Nanobody design against a CSD domain-containing protein

Target, a CSD domain-containing protein: MSTTTGTVKWFNDEKGFGFIAQENGGPDVFAHFRQITGDGFKTLTEGQRVEFTVTQGQKGPQAEDIRPL

Starting nanobody (both chains numbered sequentially): QVQLVETGGGLVQPGGSLRLSCAASGFILSEHAIGWARQVPGKGLEWVSRIFTTGDTEYQDSVKGRFTISRDNAKSTVYLQMNSLKPEDTAVYYCAKRQRIRGRKFMLWGQGTQVTVSS

Predicted structure:
Amino acid sequence: MSTTTGTVKWFNDEKGFGFIAQENGGPDVFAHFRQITGDGFKTLTEGQRVEFTVTQGQKGPQAEDIRPL
Amino acid sequence: QVQLVETGGGLVQPGGSLRLSCAASGFILSEHAIGWARQVPGKGLEWVSRIFTTGDTEYQDSVKGRFTISRDNAKSTVYLQMNSLKPEDTAVYYCAKRQRIRGRKFMLWGQGTQVTVSS
């Protein structure tokens, strides 16, 4: 699967998840902390640019292999 | 006043166990993710473990399977059970939470507790 880019719409640090707005104008994509790549503890901040792969789950689009840019 | 206080550190032999406690006061513990971090001699501060309000947990790779974070909301306390301790686990351990004041985010830390793993 090819990667895409987006901007973190919001991320709840207490619950460990949020949503990413895709740059290409597609639907918002669910972002779980376990999918964030890299060293250290994983979090995202509102407005952060990220690269990721979109997969389709039963509950809608989800981000995998989320890499902060 | 919002406070975190770490206890339970000490000197232990390699392979031993310790349980750290993080006593919380001045806020509702169940509404916050709580983490443990450590200051290893000669290195910077590194995150060790986190527990989210959902009950999900996260661990640094080097401690997975050996450390267990848990929460007792009734006692306003978070624990870090450390098993199979190694010399490289020697550090000052801090518990921490995200603090939000007027939209700004800060990390609130305790004073830390020393863990020394040595024969």

All structures and binding outcomes described here were predicted by computation, and none was measured.

Trial 1. The CDR2 replacement p.Thr57Ser left predicted affinity about the same, and the starting design was retained. Both residues hydrogen-bonded to target Arg34 through their backbone, which probably made the threonine methyl group dispensable.

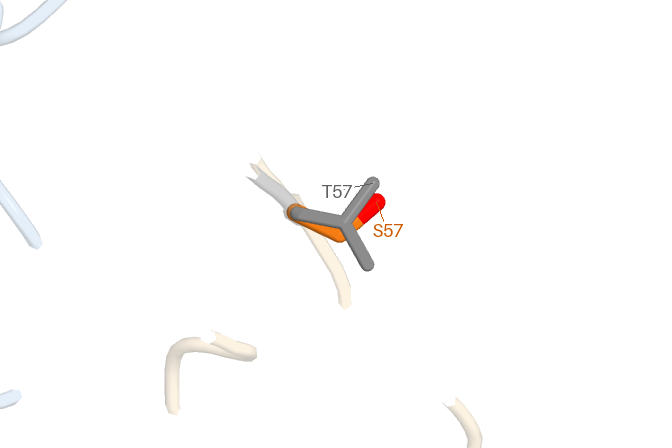
Close-up of p.Thr57Ser, with the old side chain gray and the new one orange; target residues, blue elsewhere, were too distant to draw. In every panel, a dashed line is a polar contact in that particular model; the discussion ignores those that don't recur across predictions.

Trial 2. Together, p.Arg100Glu, p.Ile101Val and p.Phe106Gln were predicted to be tolerated, without a gain, and were not kept. None of these CDR3 positions touched the target consistently before or after, which may explain why even a charge reversal mattered little.

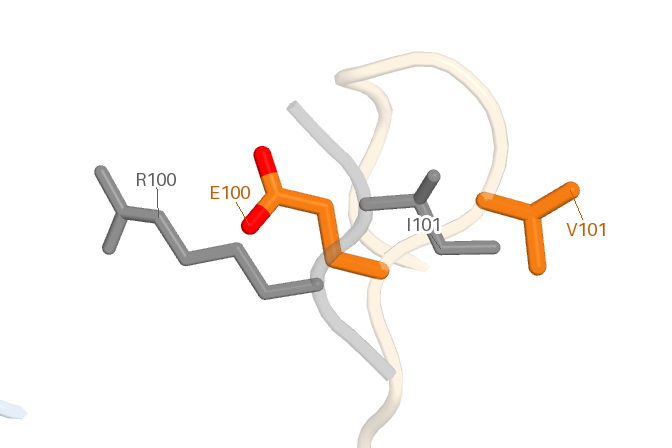
Close-up of p.Arg100Glu and p.Ile101Val, with no target residue near enough to draw.

Trial 3. With p.Phe52Gly, p.Thr53Ile and p.Glu58Asp in CDR2, predicted affinity fell. Phe52 had rested against target Glu14, Lys15, Gly16 and Phe33, Thr53 had hydrogen-bonded twice to the target's Glu14 backbone, and Glu58 had touched target Phe33 and Phe41. The variant could not be placed reliably; losing the ring, the hydroxyl or the longer acid's reach could each have contributed.

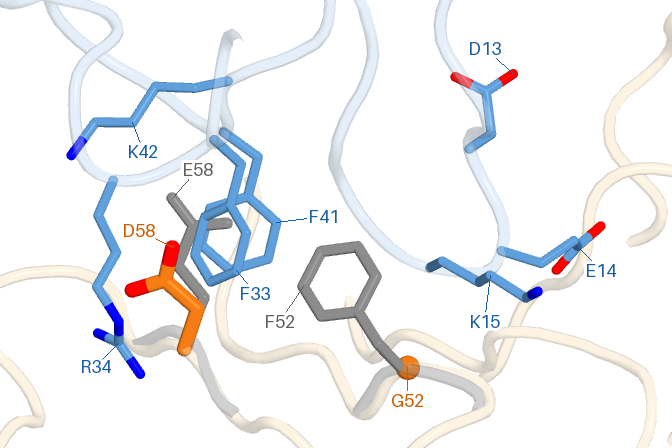
p.Phe52Gly and p.Glu58Asp, overlaid on the earlier pose near target Glu14, Lys15, Phe33 and Phe41.

Trial 4. A variant carrying p.Phe52Ser, p.Thr53His and p.Lys105Met was predicted to bind worse. It gave up the Phe52 ring, the Thr53 hydroxyl and the charge that had paired binder Lys105 with target Asp13. Its binding geometry was uncertain, and the three effects could not be separated.

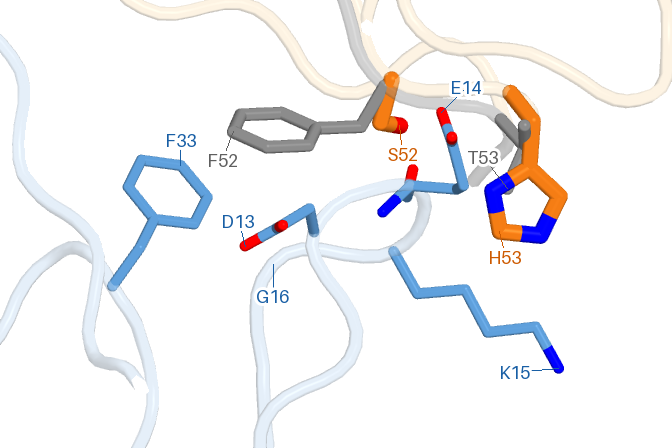
p.Phe52Ser and p.Thr53His, overlaid on the earlier pose near target Asp13 to Gly16 and Phe33.

Trial 5. On its own, p.Phe52Pro was predicted to be damaging. No dependable complex emerged, but proline probably could not span the target's Glu14 to Gly16 loop and helical Phe33 as the aromatic ring had. It may also have strained the CDR2 backbone.

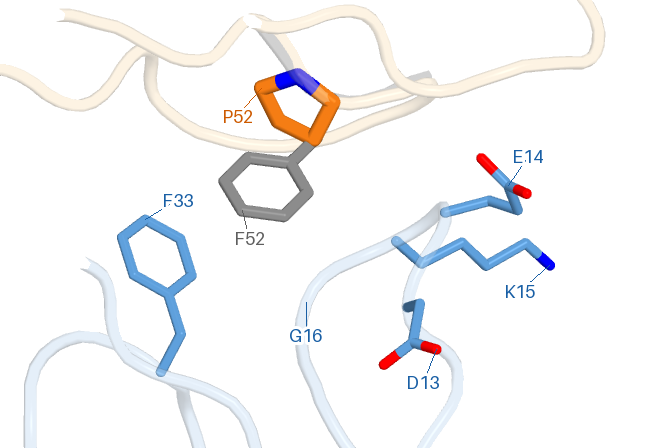
p.Phe52Pro, overlaid on the earlier pose beside target Asp13 to Gly16 and Phe33.

Trial 6. When p.Phe106Gln was tried alone, predicted affinity rose, and this became the best design so far. Neither side chain at this CDR3 position made lasting contact with the target. The contacts therefore explained neither the gain nor its absence in trial 2.

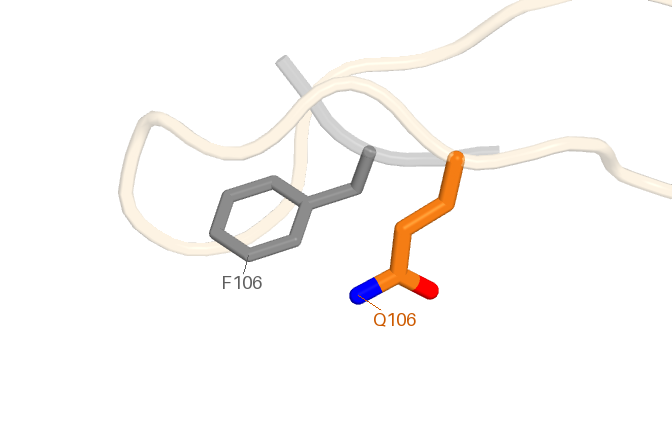
Close-up of p.Phe106Gln, with no target residue within drawing distance.

Trial 7. The CDR1 replacement p.Ala33Asn made predicted affinity fall sharply. Ala33 had sat against target Glu14 and hydrogen-bonded to it through the binder backbone. The variant's placement was unreliable, but a larger amide plausibly crowded this close approach.

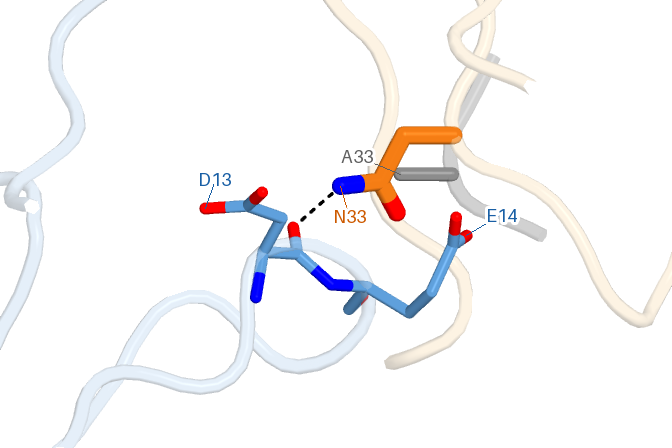
p.Ala33Asn beside target Asp13 and Glu14.

Trial 8. In CDR3, p.Arg98Tyr left predicted affinity essentially unchanged and was not adopted. Tyrosine gave up arginine's salt bridge to target Asp13, still touched that residue, and reached target Phe41 and Thr43. Binder His32 and Lys105 gained hydrogen bonds to target Glu14 and Thr43, respectively, while binder Asp56 lost one to target His32. Gains and losses apparently balanced.

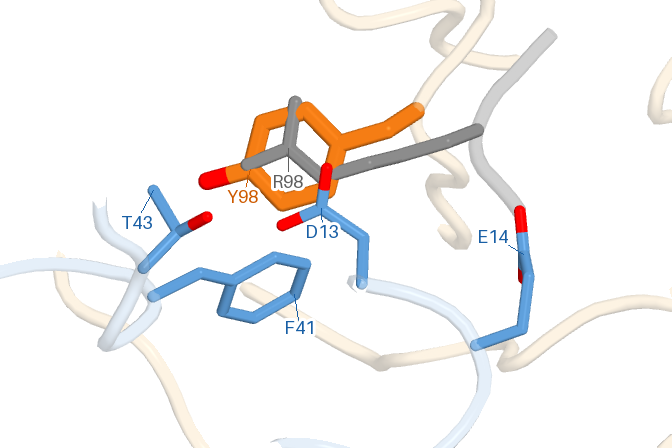
p.Arg98Tyr with target Asp13, Glu14, Phe41 and Thr43.

Trial 9. With p.Phe52Trp, the nanobody was predicted to bind worse. Phenylalanine had fitted between the target's Glu14 loop and Phe33, whereas the tryptophan variant had no well-defined binding mode. Keeping an aromatic ring was apparently not enough with these neighbouring binder residues.

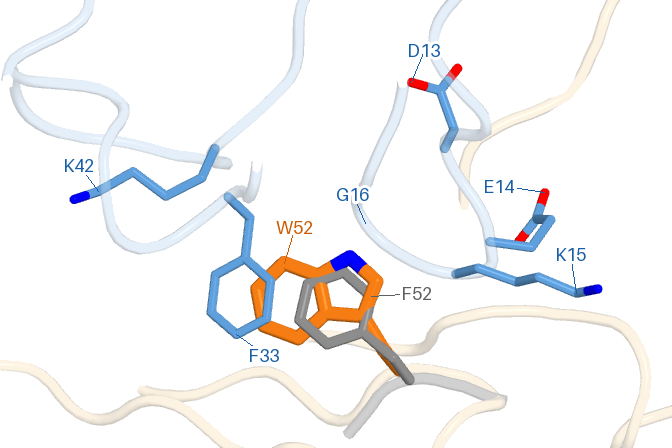
p.Phe52Trp among target Asp13 to Gly16, Phe33 and Lys42.

Trial 10. After p.Arg50Trp in CDR2, predicted affinity was lower. Arg50 had lain against target Phe41 and hydrogen-bonded to the backbone of target Lys42. The new contacts could not be established, but a rigid indole was probably a poor substitute for a long, flexible hydrogen-bond donor.

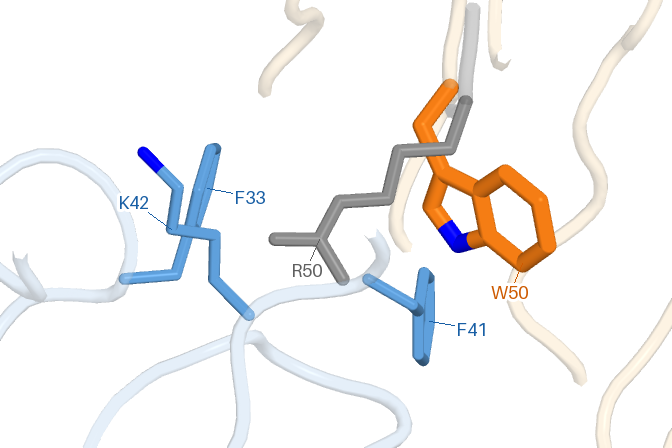
p.Arg50Trp near target Phe33, Phe41 and Lys42.

Trial 11. Combining p.Ala33Leu, p.Phe52Val and p.Arg98Thr was predicted to be severely damaging. The replacements added bulk beside target Glu14, removed the ring facing target Phe33, and took away a charged partner of target Asp13. No trustworthy complex resulted, and no single replacement could be blamed.

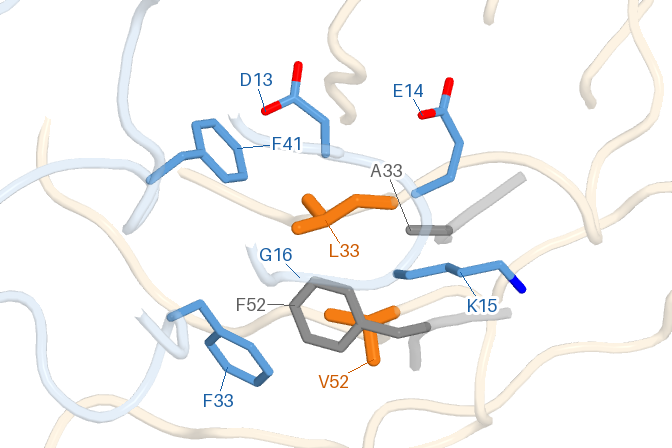
p.Phe52Val and p.Ala33Leu with target Asp13 to Gly16, Phe33 and Phe41.

Trial 12. With p.Glu58Trp in CDR2, predicted affinity rose greatly, and the replacement joined Gln106 in the best design so far. Glu58 had touched target Phe33 and formed a salt bridge with target Lys42; tryptophan lay against both. Covering the phenyl ring and lysine's hydrocarbon chain seemed to be worth more than the charge pair. Binder His32 also gained a hydrogen bond to target Glu14, and binder Arg50 exchanged its bond to the target backbone at Lys42 for bonds at Asp13 and Phe41.

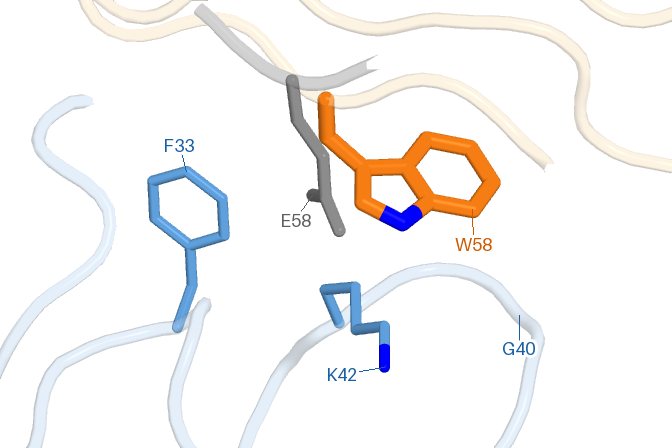
p.Glu58Trp with target Phe33, Gly40 and Lys42.

Trial 13. The CDR1 variant p.His32Pro was predicted to bind much worse. Binder His32 had touched and hydrogen-bonded to target Glu14, whereas proline made no persistent contact. Binder Asp56 also lost its hydrogen bond to the target's own His32. Besides removing a polar contact, proline may have distorted the backbone next to binder Ala33.

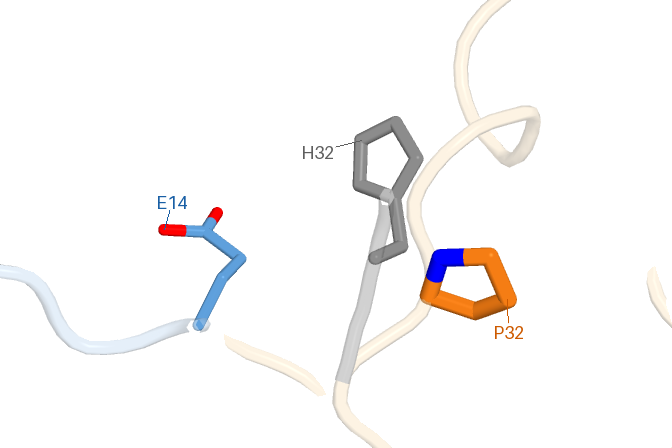
p.His32Pro beside target Glu14.

Trial 14. Introducing p.Thr53Tyr, p.Trp58Phe and p.Met107Leu gave a far lower predicted affinity. Thr53 had held target Glu14, Trp58 had covered target Phe33 and Lys42, and Met107 in CDR3 had touched target Phe41. Bulky tyrosine may have disrupted the close hydrogen bonding at binder position 53, but the complex was uncertain and that replacement was not tested alone.

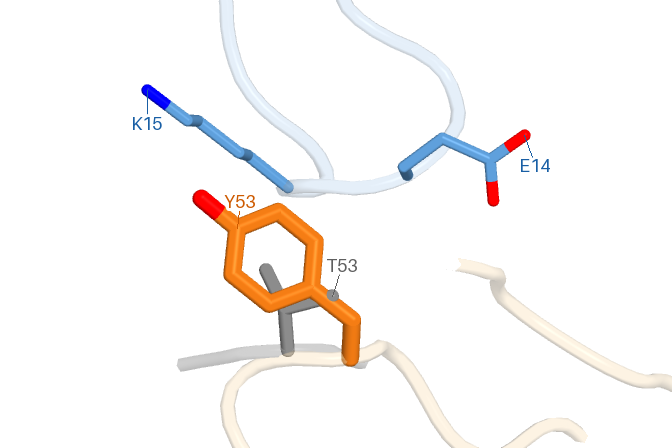
p.Thr53Tyr next to target Glu14 and Lys15.

Trial 15. With p.Phe52Asn, predicted affinity fell steeply. The variant could not be positioned with confidence. A small polar amide presumably failed to replace the broad ring surface against target Glu14, Lys15, Gly16 and Phe33.

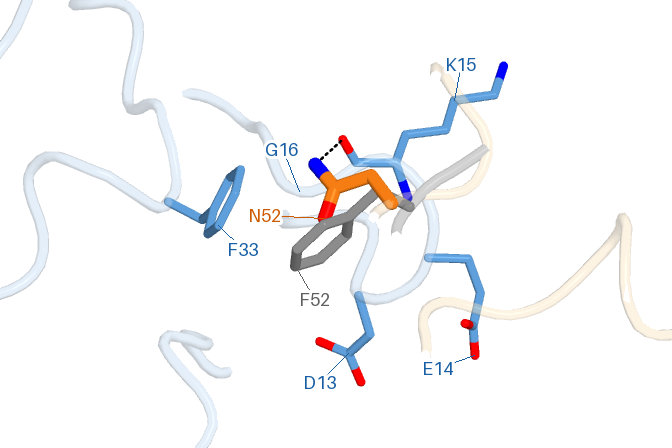
p.Phe52Asn with target Asp13 to Gly16 and Phe33.

Trial 16. The combination of p.Ala33Ser, p.Thr57Ala and p.Arg98Ser was predicted to be damaging. Ser33 added a hydrogen bond to target Glu14, and Ala57 kept the backbone bond to target Arg34. Ser98 offered only a hydrogen bond to target Asp13, where arginine had supplied a salt bridge and also reached target Phe41. Binder His32 lost its bond to Glu14, and binder Arg50 replaced Lys105 as a charged partner of Asp13. The losses may have outweighed the new bonds, though no replacement was isolated.

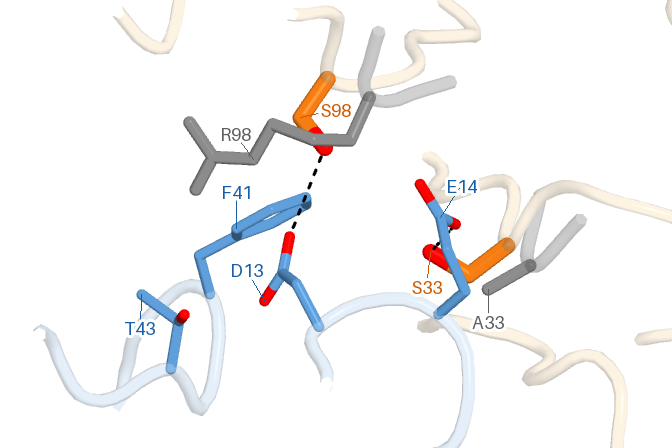
p.Arg98Ser and p.Ala33Ser with target Asp13, Glu14, Phe41 and Thr43.

Trial 17. Together, p.Phe52Trp, p.Trp58Tyr and p.Arg100Glu were predicted to be advantageous and were kept. Trp52 retained phenylalanine's contacts, reached target Lys42 and hydrogen-bonded to the target's Asp13 backbone. Tyr58 left target Phe33, stayed against Lys42, and hydrogen-bonded to target Asp39 and the Gly40 backbone. Glu100, like the arginine before it, had no stable target contact. Binder Arg50 gained a salt bridge to Asp13 while binder Lys105 lost one. Because p.Phe52Trp alone had lowered predicted affinity in trial 9, its effect probably depended on its surroundings, perhaps on position 58.

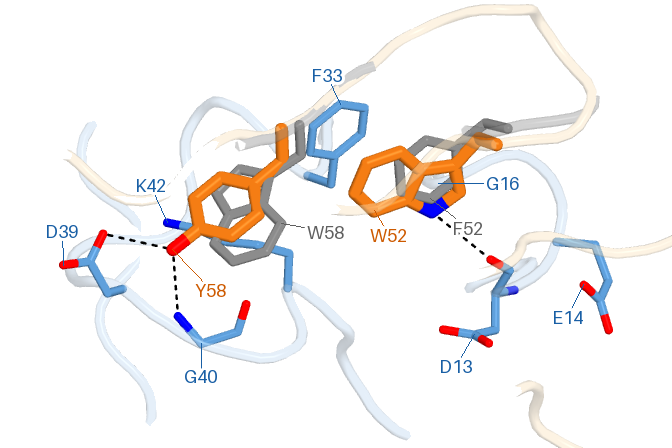
p.Phe52Trp and p.Trp58Tyr with target Asp13, Glu14, Phe33, Asp39, Gly40 and Lys42.

The best design overall came from trial 17 and was predicted to bind far better than the start. Relative to the starting nanobody, it carried p.Phe52Trp, p.Glu58Tyr, p.Arg100Glu and p.Phe106Gln, and its interface was modelled with confidence.

Final nanobody: QVQLVETGGGLVQPGGSLRLSCAASGFILSEHAIGWARQVPGKGLEWVSRIWTTGDTYYQDSVKGRFTISRDNAKSTVYLQMNSLKPEDTAVYYCAKRQEIRGRKQMLWGQGTQVTVSS

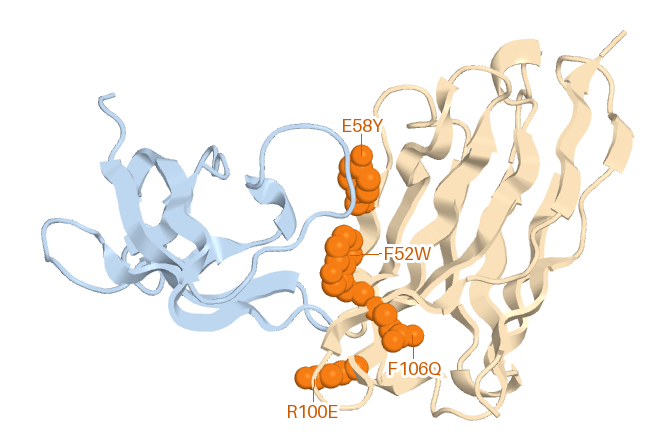
The whole final complex, with the target pale blue, the binder pale orange and side chains that differ from the start as orange spheres.

The predictions favored a binder with aromatic residues at CDR2 positions 52 and 58, covering the target from its Glu14 loop across Phe33 to Lys42. Phe52 with Trp58 did well, and the design pairing Trp52 with Tyr58, whose rings also made hydrogen bonds, did best. Around target Glu14, they favored binder His32, a small Ala33 and the hydroxyl of Thr53. Binder Arg50 supplied a long, positive side chain linking target Asp13 and Phe41, binder Trp47, Arg98 and Met107 surrounded Phe41, and binder Asp56, never varied, paired with target Arg34.

Serine at binder position 57 and tyrosine at 98 were tolerated, and Gln106 was favored without an evident contact. The changes to avoid, by these predictions, were non-aromatic residues at 52, proline at 32, asparagine at 33 and tryptophan at 50, as well as Trp52 while Glu58 remained. Larger residues at 53 were also disfavored, although they were only tried alongside other replacements.